Designing a minibinder against a thioredoxin domain-containing protein

The target was a thioredoxin domain-containing protein from Paenibacillus.

Target sequence: MQSPVKKELPDFLKPQNHWMIGDYLPNITIDPQSSLKLYDLIDRYLIVAVVSTTCAPCLEAMEIVNEFIESFPGYRLVILIETDDETFERAKEAFHESALLYHVPDRVLVEELKIFGYPWSYGINIEGQIIAHATCGVRRMFMNVVEPFHRFHREIR

Starting binder: MTVKEFIEKLKTLNAKELSKALKEFLMFIGLENDPKAKSEEQADEWRKEFIEWLEENLLDEEIFKN

Predicted starting complex, target first:
Amino acid sequence: MQSPVKKELPDFLKPQNHWMIGDYLPNITIDPQSSLKLYDLIDRYLIVAVVSTTCAPCLEAMEIVNEFIESFPGYRLVILIETDDETFERAKEAFHESALLYHVPDRVLVEELKIFGYPWSYGINIEGQIIAHATCGVRRMFMNVVEPFHRFHREIR
Amino acid sequence: MTVKEFIEKLKTLNAKELSKALKEFLMFIGLENDPKAKSEEQADEWRKEFIEWLEENLLDEEIFKN
């Protein structure tokens, strides 16, 4: 049985150049030292959570995402965080040990991923196409981003 | 503030006030934009659609926590 389809945000609220469902999320470099790119993490799909440590609602977003990782450890999810080096080390300690967490500069997130503000999340398919996107700072909205990918995890485990 | 409280507040707003509330909500959910209702008639349409969306998607949530 499929979960209910999430109702899209009303069109009058959306920025004109906002990503559309079906658009390809750019395959950005997320760790320049290892040359790791976003698409390298895709395994049938990928959930991409984008947060900043200077963003007040992002504290709750990190709690929501971390709780999800703990509760559903088989889901493919990466956290891209805008922060400084010292705070990043503390964030790595605070997230569940299985979390994929990478420090990405604000410029890359804003200019290449077209983040219109923090926090945000994308669900992308194997081709990198956006299937869902919404804030990860509100539990219900984040779970709606995750929902399309439940089919990959139903009774396996 | 609860989404229920926010909905009740939205019902009392004119076009200018609604536009400000919409901007504040968008900033809260990380989607910076500034939609401005051009008339009280458009504001009534936007308010109705936005309240319906809030009731379906966020009714049990709390917003503006910072």

Everything said here about structures and binding comes from computational prediction, not from measurement.

Round 1. We began with the starting binder as the reference, the design to beat, and changed its loop residue Glu32 to Val. The glutamate had rested against target Phe116, with a hydrogen bond between their backbones. Predicted binding fell sharply, and the variant could not be placed reliably. Valine branches close to the backbone, which may have suited this loop poorly.

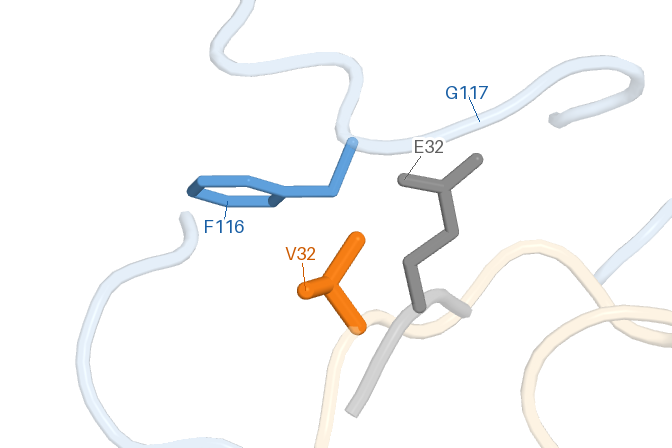
Glu32 to Val near target Phe116 and Gly117, with the old side chain gray, the new one orange and target residues blue. Dashes in these pictures mark polar contacts in a single prediction; a bond that most other predictions lack is treated as absent in the text.

Round 2. Next came Glu56 to Pro in the binder's third helix, with Lys65 to Met in its tail. Glu56 had grazed target Lys7 and Arg140, and Lys65 target Glu60. With both in place, the binder appeared to badly underperform the reference, with no dependable predicted pose. Proline may have disrupted the helix, though either edit could have been responsible.

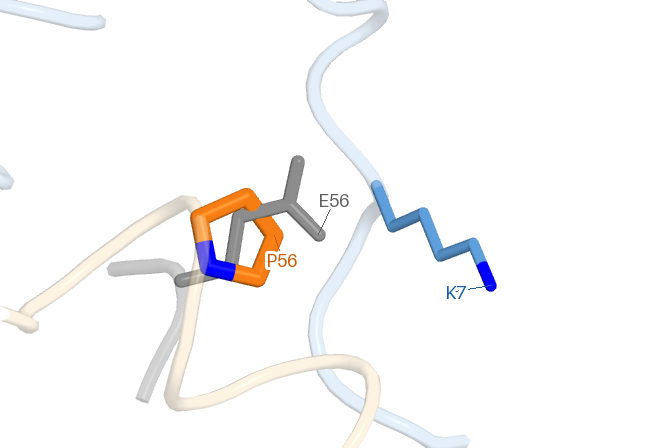
Glu56 to Pro near target Lys7.

Round 3. We changed binder Phe28 to Ile, in the second helix, and the terminal Asn66 to Leu. Phe28 had leaned on target Val138, while Asn66 had no lasting contact. The model said the pair weakened the interface. Ile28 only brushed target Pro57, and Leu66 stayed unengaged. Binder Leu58 gained target Arg140, but binder Leu31 lost target Phe116. Losing the ring seemed the likelier cause.

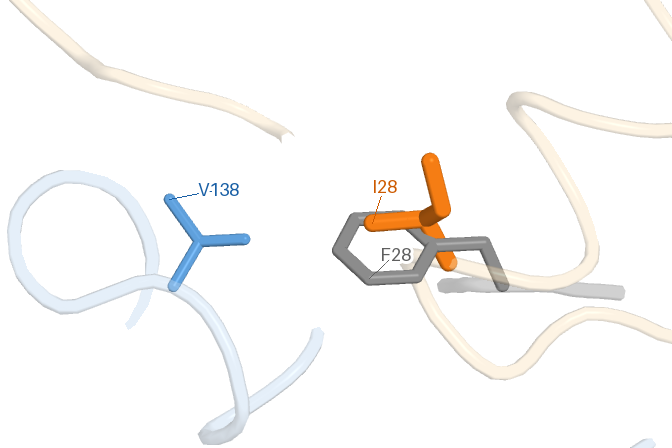
Phe28 to Ile near target Val138.

Round 4. We then tried binder Phe28 to Thr alone, again replacing the ring that met target Val138. For this variant, predicted affinity declined steeply. Threonine made only a glancing contact with target Pro57. Both replacements suggested that this position needed a large nonpolar side chain to reach the target.

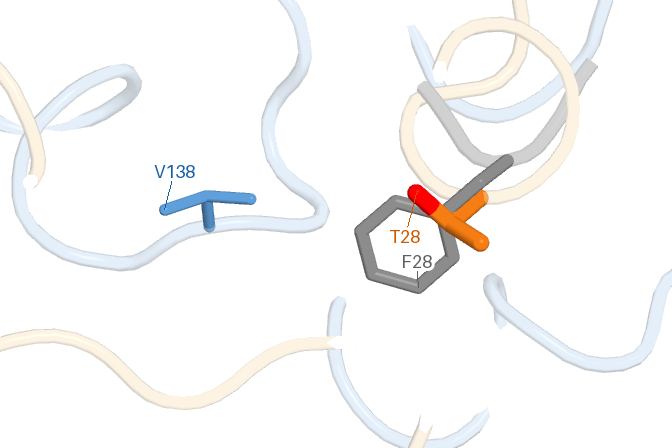
Phe28 to Thr near target Val138.

Round 5. The edit was Trp53 to Tyr, in the binder's third helix. Tryptophan had lain against target Lys7, Leu9, Pro10 and Met141, and hydrogen-bonded to the backbone of Lys7 and Glu8. Versus the reference, the variant was predicted to be much the weaker binder, and its position was uncertain. Tyrosine's single ring probably could not reproduce that combination of broad packing and hydrogen bonding.

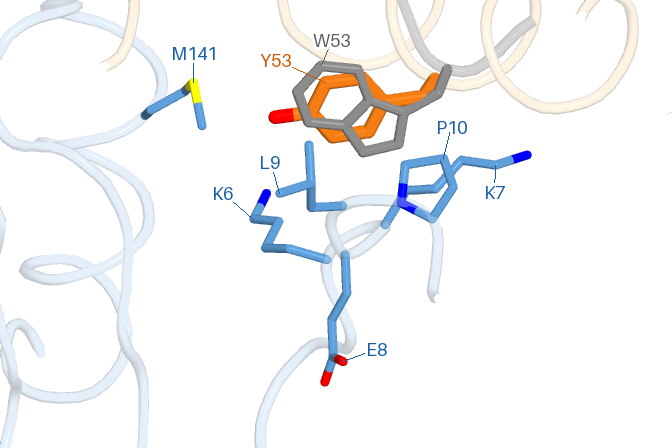
Trp53 to Tyr among target Lys7, Glu8, Leu9, Pro10 and Met141.

Round 6. We paired Leu26 to Phe, in the binder's second helix, with Gly30 to Lys in the following loop. Leu26 had touched target Leu13, and Gly30 had shared a backbone hydrogen bond with target Gly117. Placed in the reference, these edits shifted predicted binding very unfavorably, leaving no credible arrangement. Both added bulk, so crowding at either site was plausible.

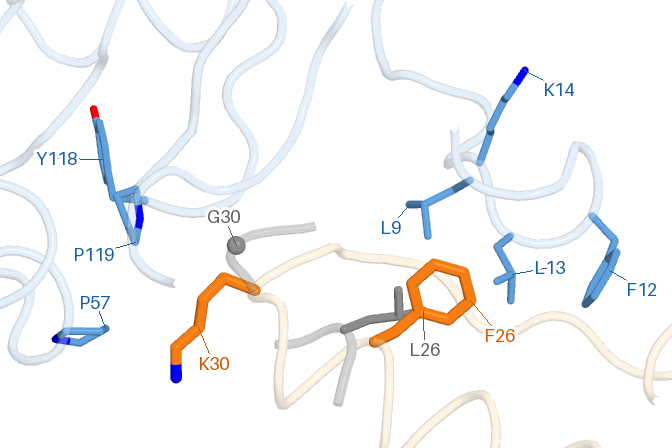
Leu26 to Phe and Gly30 to Lys, with target Leu13, Pro57, Tyr118 and Pro119.

Round 7. In the same binder loop, we changed Asn33 to Ala. Asparagine had hydrogen-bonded to the backbone of target Leu13 and Lys14 and nestled against Pro15. Predicted binding went far down, and the model could not settle on a complex. Alanine has no polar side chain to make those bonds, so the loop probably lost an anchor.

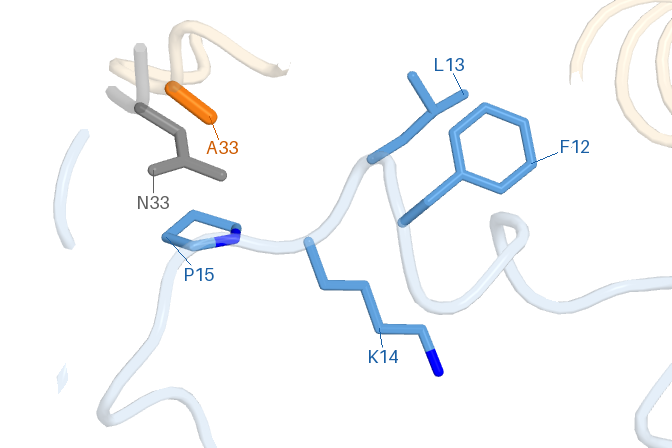
Asn33 to Ala beside target Leu13, Lys14 and Pro15.

Round 8. We combined binder Glu32 to Pro with Glu49 to Leu, in the third helix. Glu32 had its packing and backbone bond with target Phe116, and Glu49 lay against target Pro10 and Phe12. With these edits in place, the binder was predicted to outbind the reference, and it became the new reference. Pro32 still touched Phe116, without the hydrogen bond, and Leu49 kept only Phe12. Elsewhere, binder Phe28 gained target Pro57, binder Leu58 gained target Arg140, and binder Trp53 bonded to the backbone of target Lys6. Proline may have stiffened the loop, and leucine may have suited the aromatic ring better than a charge did, but neither was tested alone.

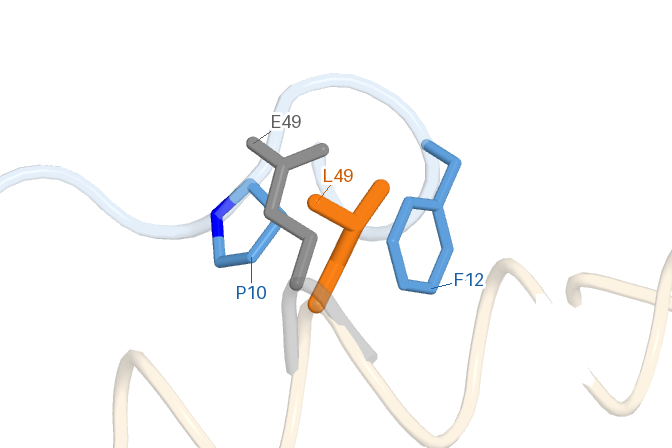
Glu49 to Leu near target Pro10 and Phe12.

Round 9. Next were binder Leu26 to Lys and Asn33 to Arg. Both old residues had engaged target Leu13, leucine by packing and asparagine by a backbone bond, and Asn33 also touched target Pro15. The model said the pair greatly weakened the interface, and gave no trustworthy pose. Long, charged side chains likely suited neither the greasy contact nor the short hydrogen bond.

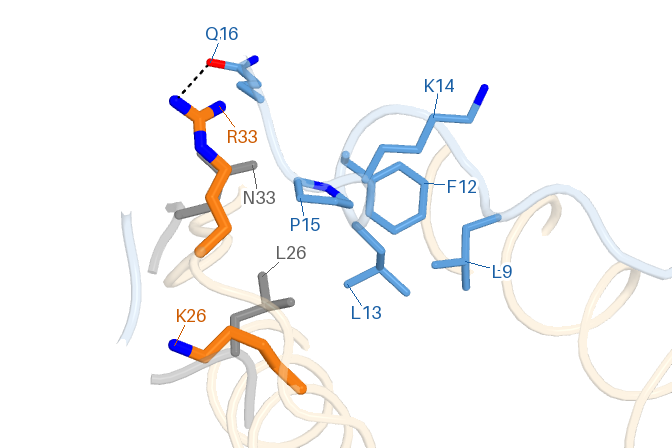
Leu26 to Lys and Asn33 to Arg around target Leu13, Lys14 and Pro15.

Round 10. We changed Met27 to Trp in the binder's second helix, where methionine had just skimmed target Pro57 and Tyr118. For this variant, computed affinity declined. Tryptophan made the same faint contacts, while binder Trp53 lost its bond to target Lys6. The extra bulk bought no packing and may have nudged the binder's position.

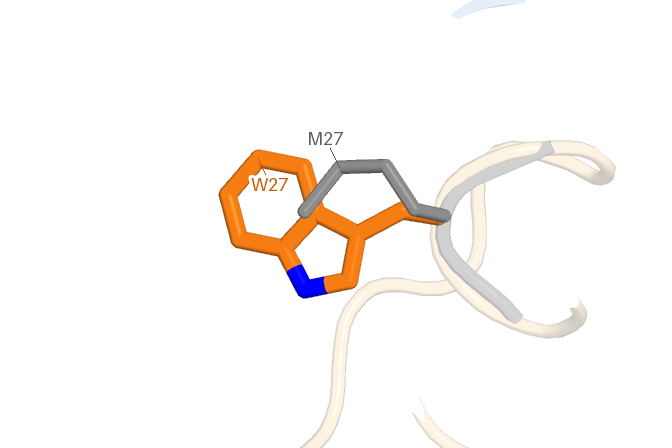
Met27 to Trp, with no target residue near enough to be drawn.

Round 11. We revisited binder Trp53 to Tyr, now in the updated reference. Here tryptophan had bonded to the backbone of target Lys6 and Glu8, and contacted Glu8, Leu9, Pro10 and Met141. The variant was probably a far weaker binder than the reference, by the model's account, and could not be positioned with confidence. The round 8 edits apparently had not eased the need for the larger ring.

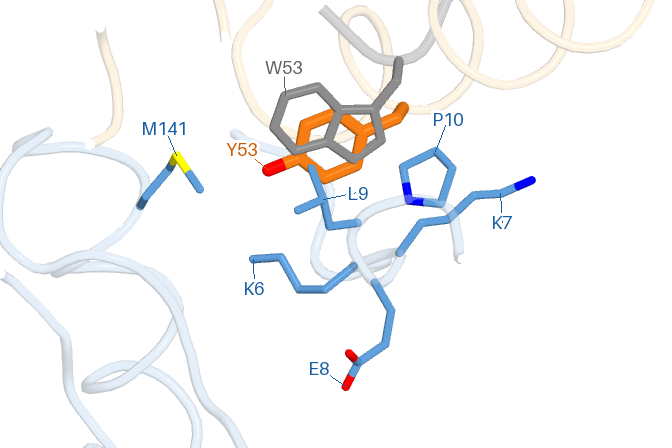
Trp53 to Tyr among target Lys6, Glu8, Leu9, Pro10 and Met141.

Round 12. In the binder's tail, we shortened Glu61 to Asp. Glutamate had lain along target Val138 and Arg140 and hydrogen-bonded to the Arg140 backbone. This edit shifted predicted binding strongly for the worse. Aspartate still touched Arg140 and formed a salt bridge with it, but lost Val138 and the backbone bond. Binder Glu56 and Trp53 gained target Lys7, while Trp53 lost its Lys6 bond and Glu8 packing, and binder Phe28 lost target Pro57. Reach evidently mattered more than new salt bridges.

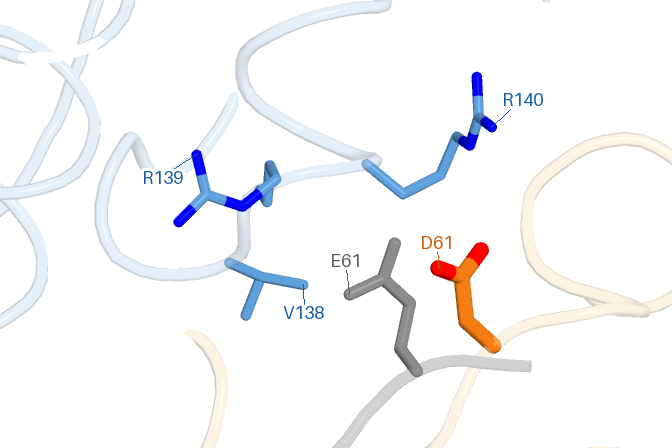
Glu61 to Asp near target Val138, Arg139 and Arg140.

Round 13. We put binder Trp53 to Tyr together with Lys65 to Pro. Trp53 had its network around target Leu9 and Met141, and Lys65 now had a salt bridge with target Glu60. Predicted binding dropped far below the reference, without a reliable pose. Tyrosine alone had done as much, so we learned little about the proline.

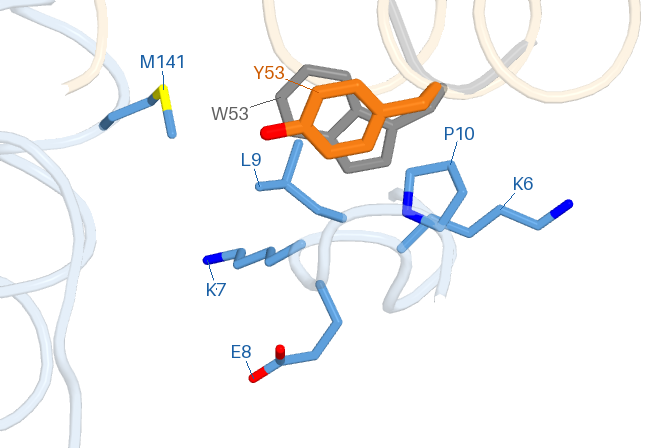
Trp53 to Tyr, overlaid on the earlier pose, near target Glu8, Leu9, Pro10 and Met141.

Round 14. The binder's second helix received Leu22 to Phe and Ile29 to Phe. Leu22 had touched target Leu13, and Ile29 had met target Thr135 through packing and a backbone hydrogen bond. With both rings in place, the binder appeared to fall well short of the reference, and its modelled placement was unclear. One or both may have overfilled space suited to an aliphatic side chain.

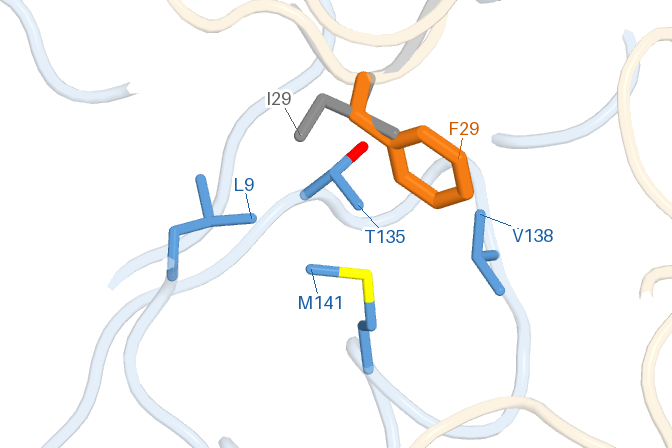
Ile29 to Phe, overlaid on the earlier pose, among target Leu9, Thr135, Val138 and Met141.

Round 15. We changed binder Glu61 to Tyr, replacing the side chain that spanned target Val138 and Arg140. The model said this severely weakened the interface, and found no convincing complex. Taken with aspartate, this suggested that both glutamate's length and its acidic end mattered.

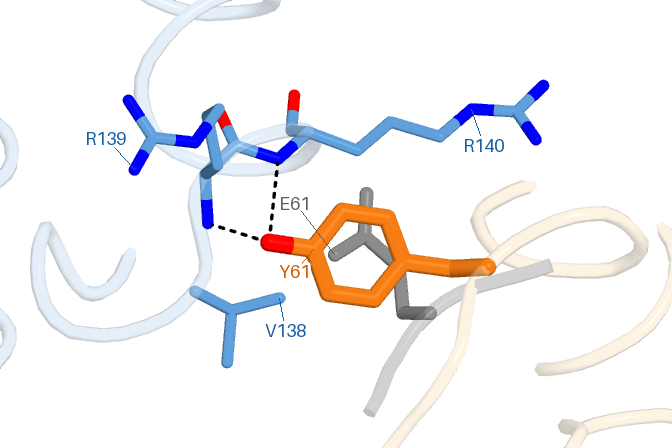
Glu61 to Tyr near target Val138, Arg139 and Arg140.

Round 16. We combined binder Glu56 to Val with Leu58 to Ala, just past the third helix. Glu56 had rested against target Lys6, and Leu58 against target Arg140 and Met141. Predicted affinity declined heavily, and the pose was unresolved. Alanine probably left a nonpolar gap, and valine removed a charge near lysines, but we could not separate the effects.

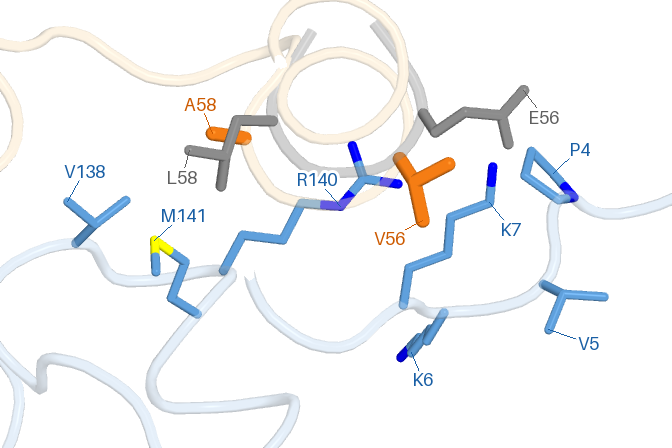
Glu56 to Val and Leu58 to Ala near target Lys6, Lys7, Arg140 and Met141.

Round 17. We tried binder Glu56 to Asp, shortening the side chain that lay against target Lys6. Versus the reference, this variant was predicted to be the stronger binder, and it took over as the reference. Aspartate only grazed Lys6, so the contacts did not explain the gain, although the negative charge was retained.

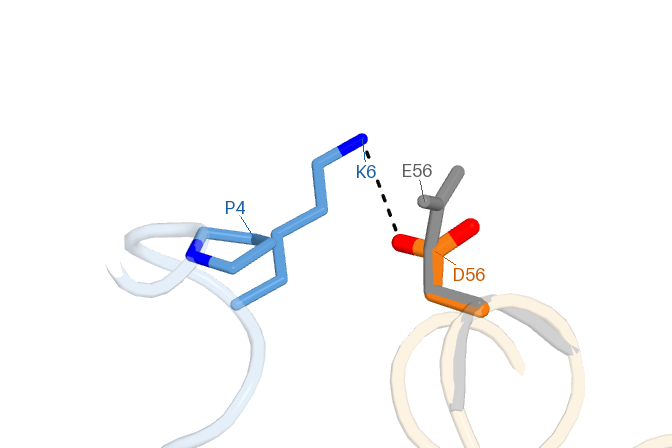
Glu56 to Asp near target Pro4 and Lys6.

Round 18. We made binder Ile29 to Arg with the loop edit Pro35 to Met. Ile29 had contacted target Leu9 and Thr135, with a backbone bond to the latter, while Pro35 had brushed target Phe12 and Leu13. Placed in the reference, the pair moved predicted binding sharply downward, with no secure pose. A charge in the largely nonpolar site of Ile29 was a likely cause, though losing proline may also have loosened the loop.

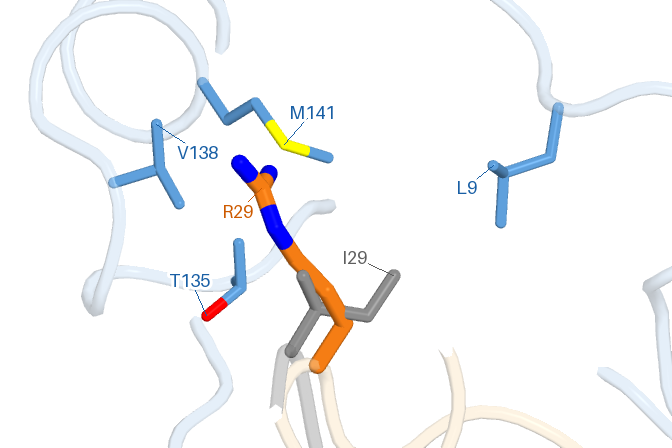
Ile29 to Arg, overlaid on the earlier pose, among target Leu9, Thr135, Val138 and Met141.

The best design overall came from round 17 and carried Glu32 to Pro, Glu49 to Leu and Glu56 to Asp. It was predicted to bind far better than the starting binder, with a confidently modelled interface.

Final binder: MTVKEFIEKLKTLNAKELSKALKEFLMFIGLPNDPKAKSEEQADEWRKLFIEWLEDNLLDEEIFKN

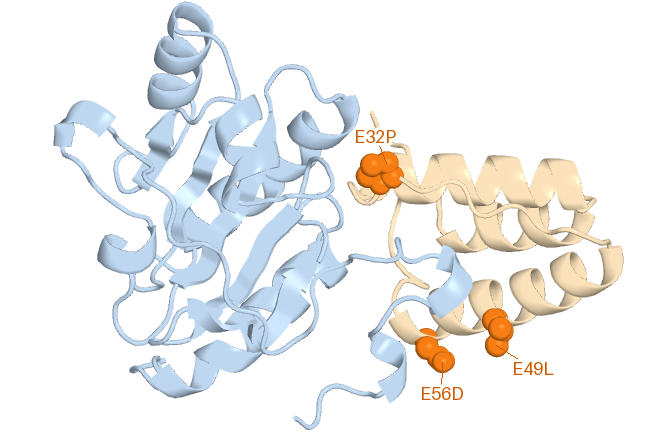
The final complex, with the target pale blue, the binder pale orange and the side chains changed from the start as orange spheres.

So what did this target want? The predictions favored nonpolar cover for target Leu9, Phe12 and Leu13, supplied by binder Leu22, Leu26, Ile29, Trp46, Leu49 and Phe50. They favored tryptophan at binder position 53, bridging target Pro10 and Met141 while bonding to backbone, and phenylalanine at 28, beside target Pro57. In the binder's loop, the favored arrangement had Gly30 bonded to target Gly117, Leu31 and Pro32 against target Phe116, and Asn33 bonded to the backbone of target Leu13 and Lys14. Toward the tail, it had aspartate at 56, Leu58 against target Arg140 and Met141, full-length Glu61 reaching target Val138 and Arg140, and Lys65 paired with target Glu60.

The predictions argued against shrinking binder positions 28, 33, 53 or 61, and against valine at 32, tryptophan at 27 or tyrosine at 61. Less firmly, since those edits came in pairs, they disfavored extra bulk or charge at 26, 29 and 30, and extra bulk at 22.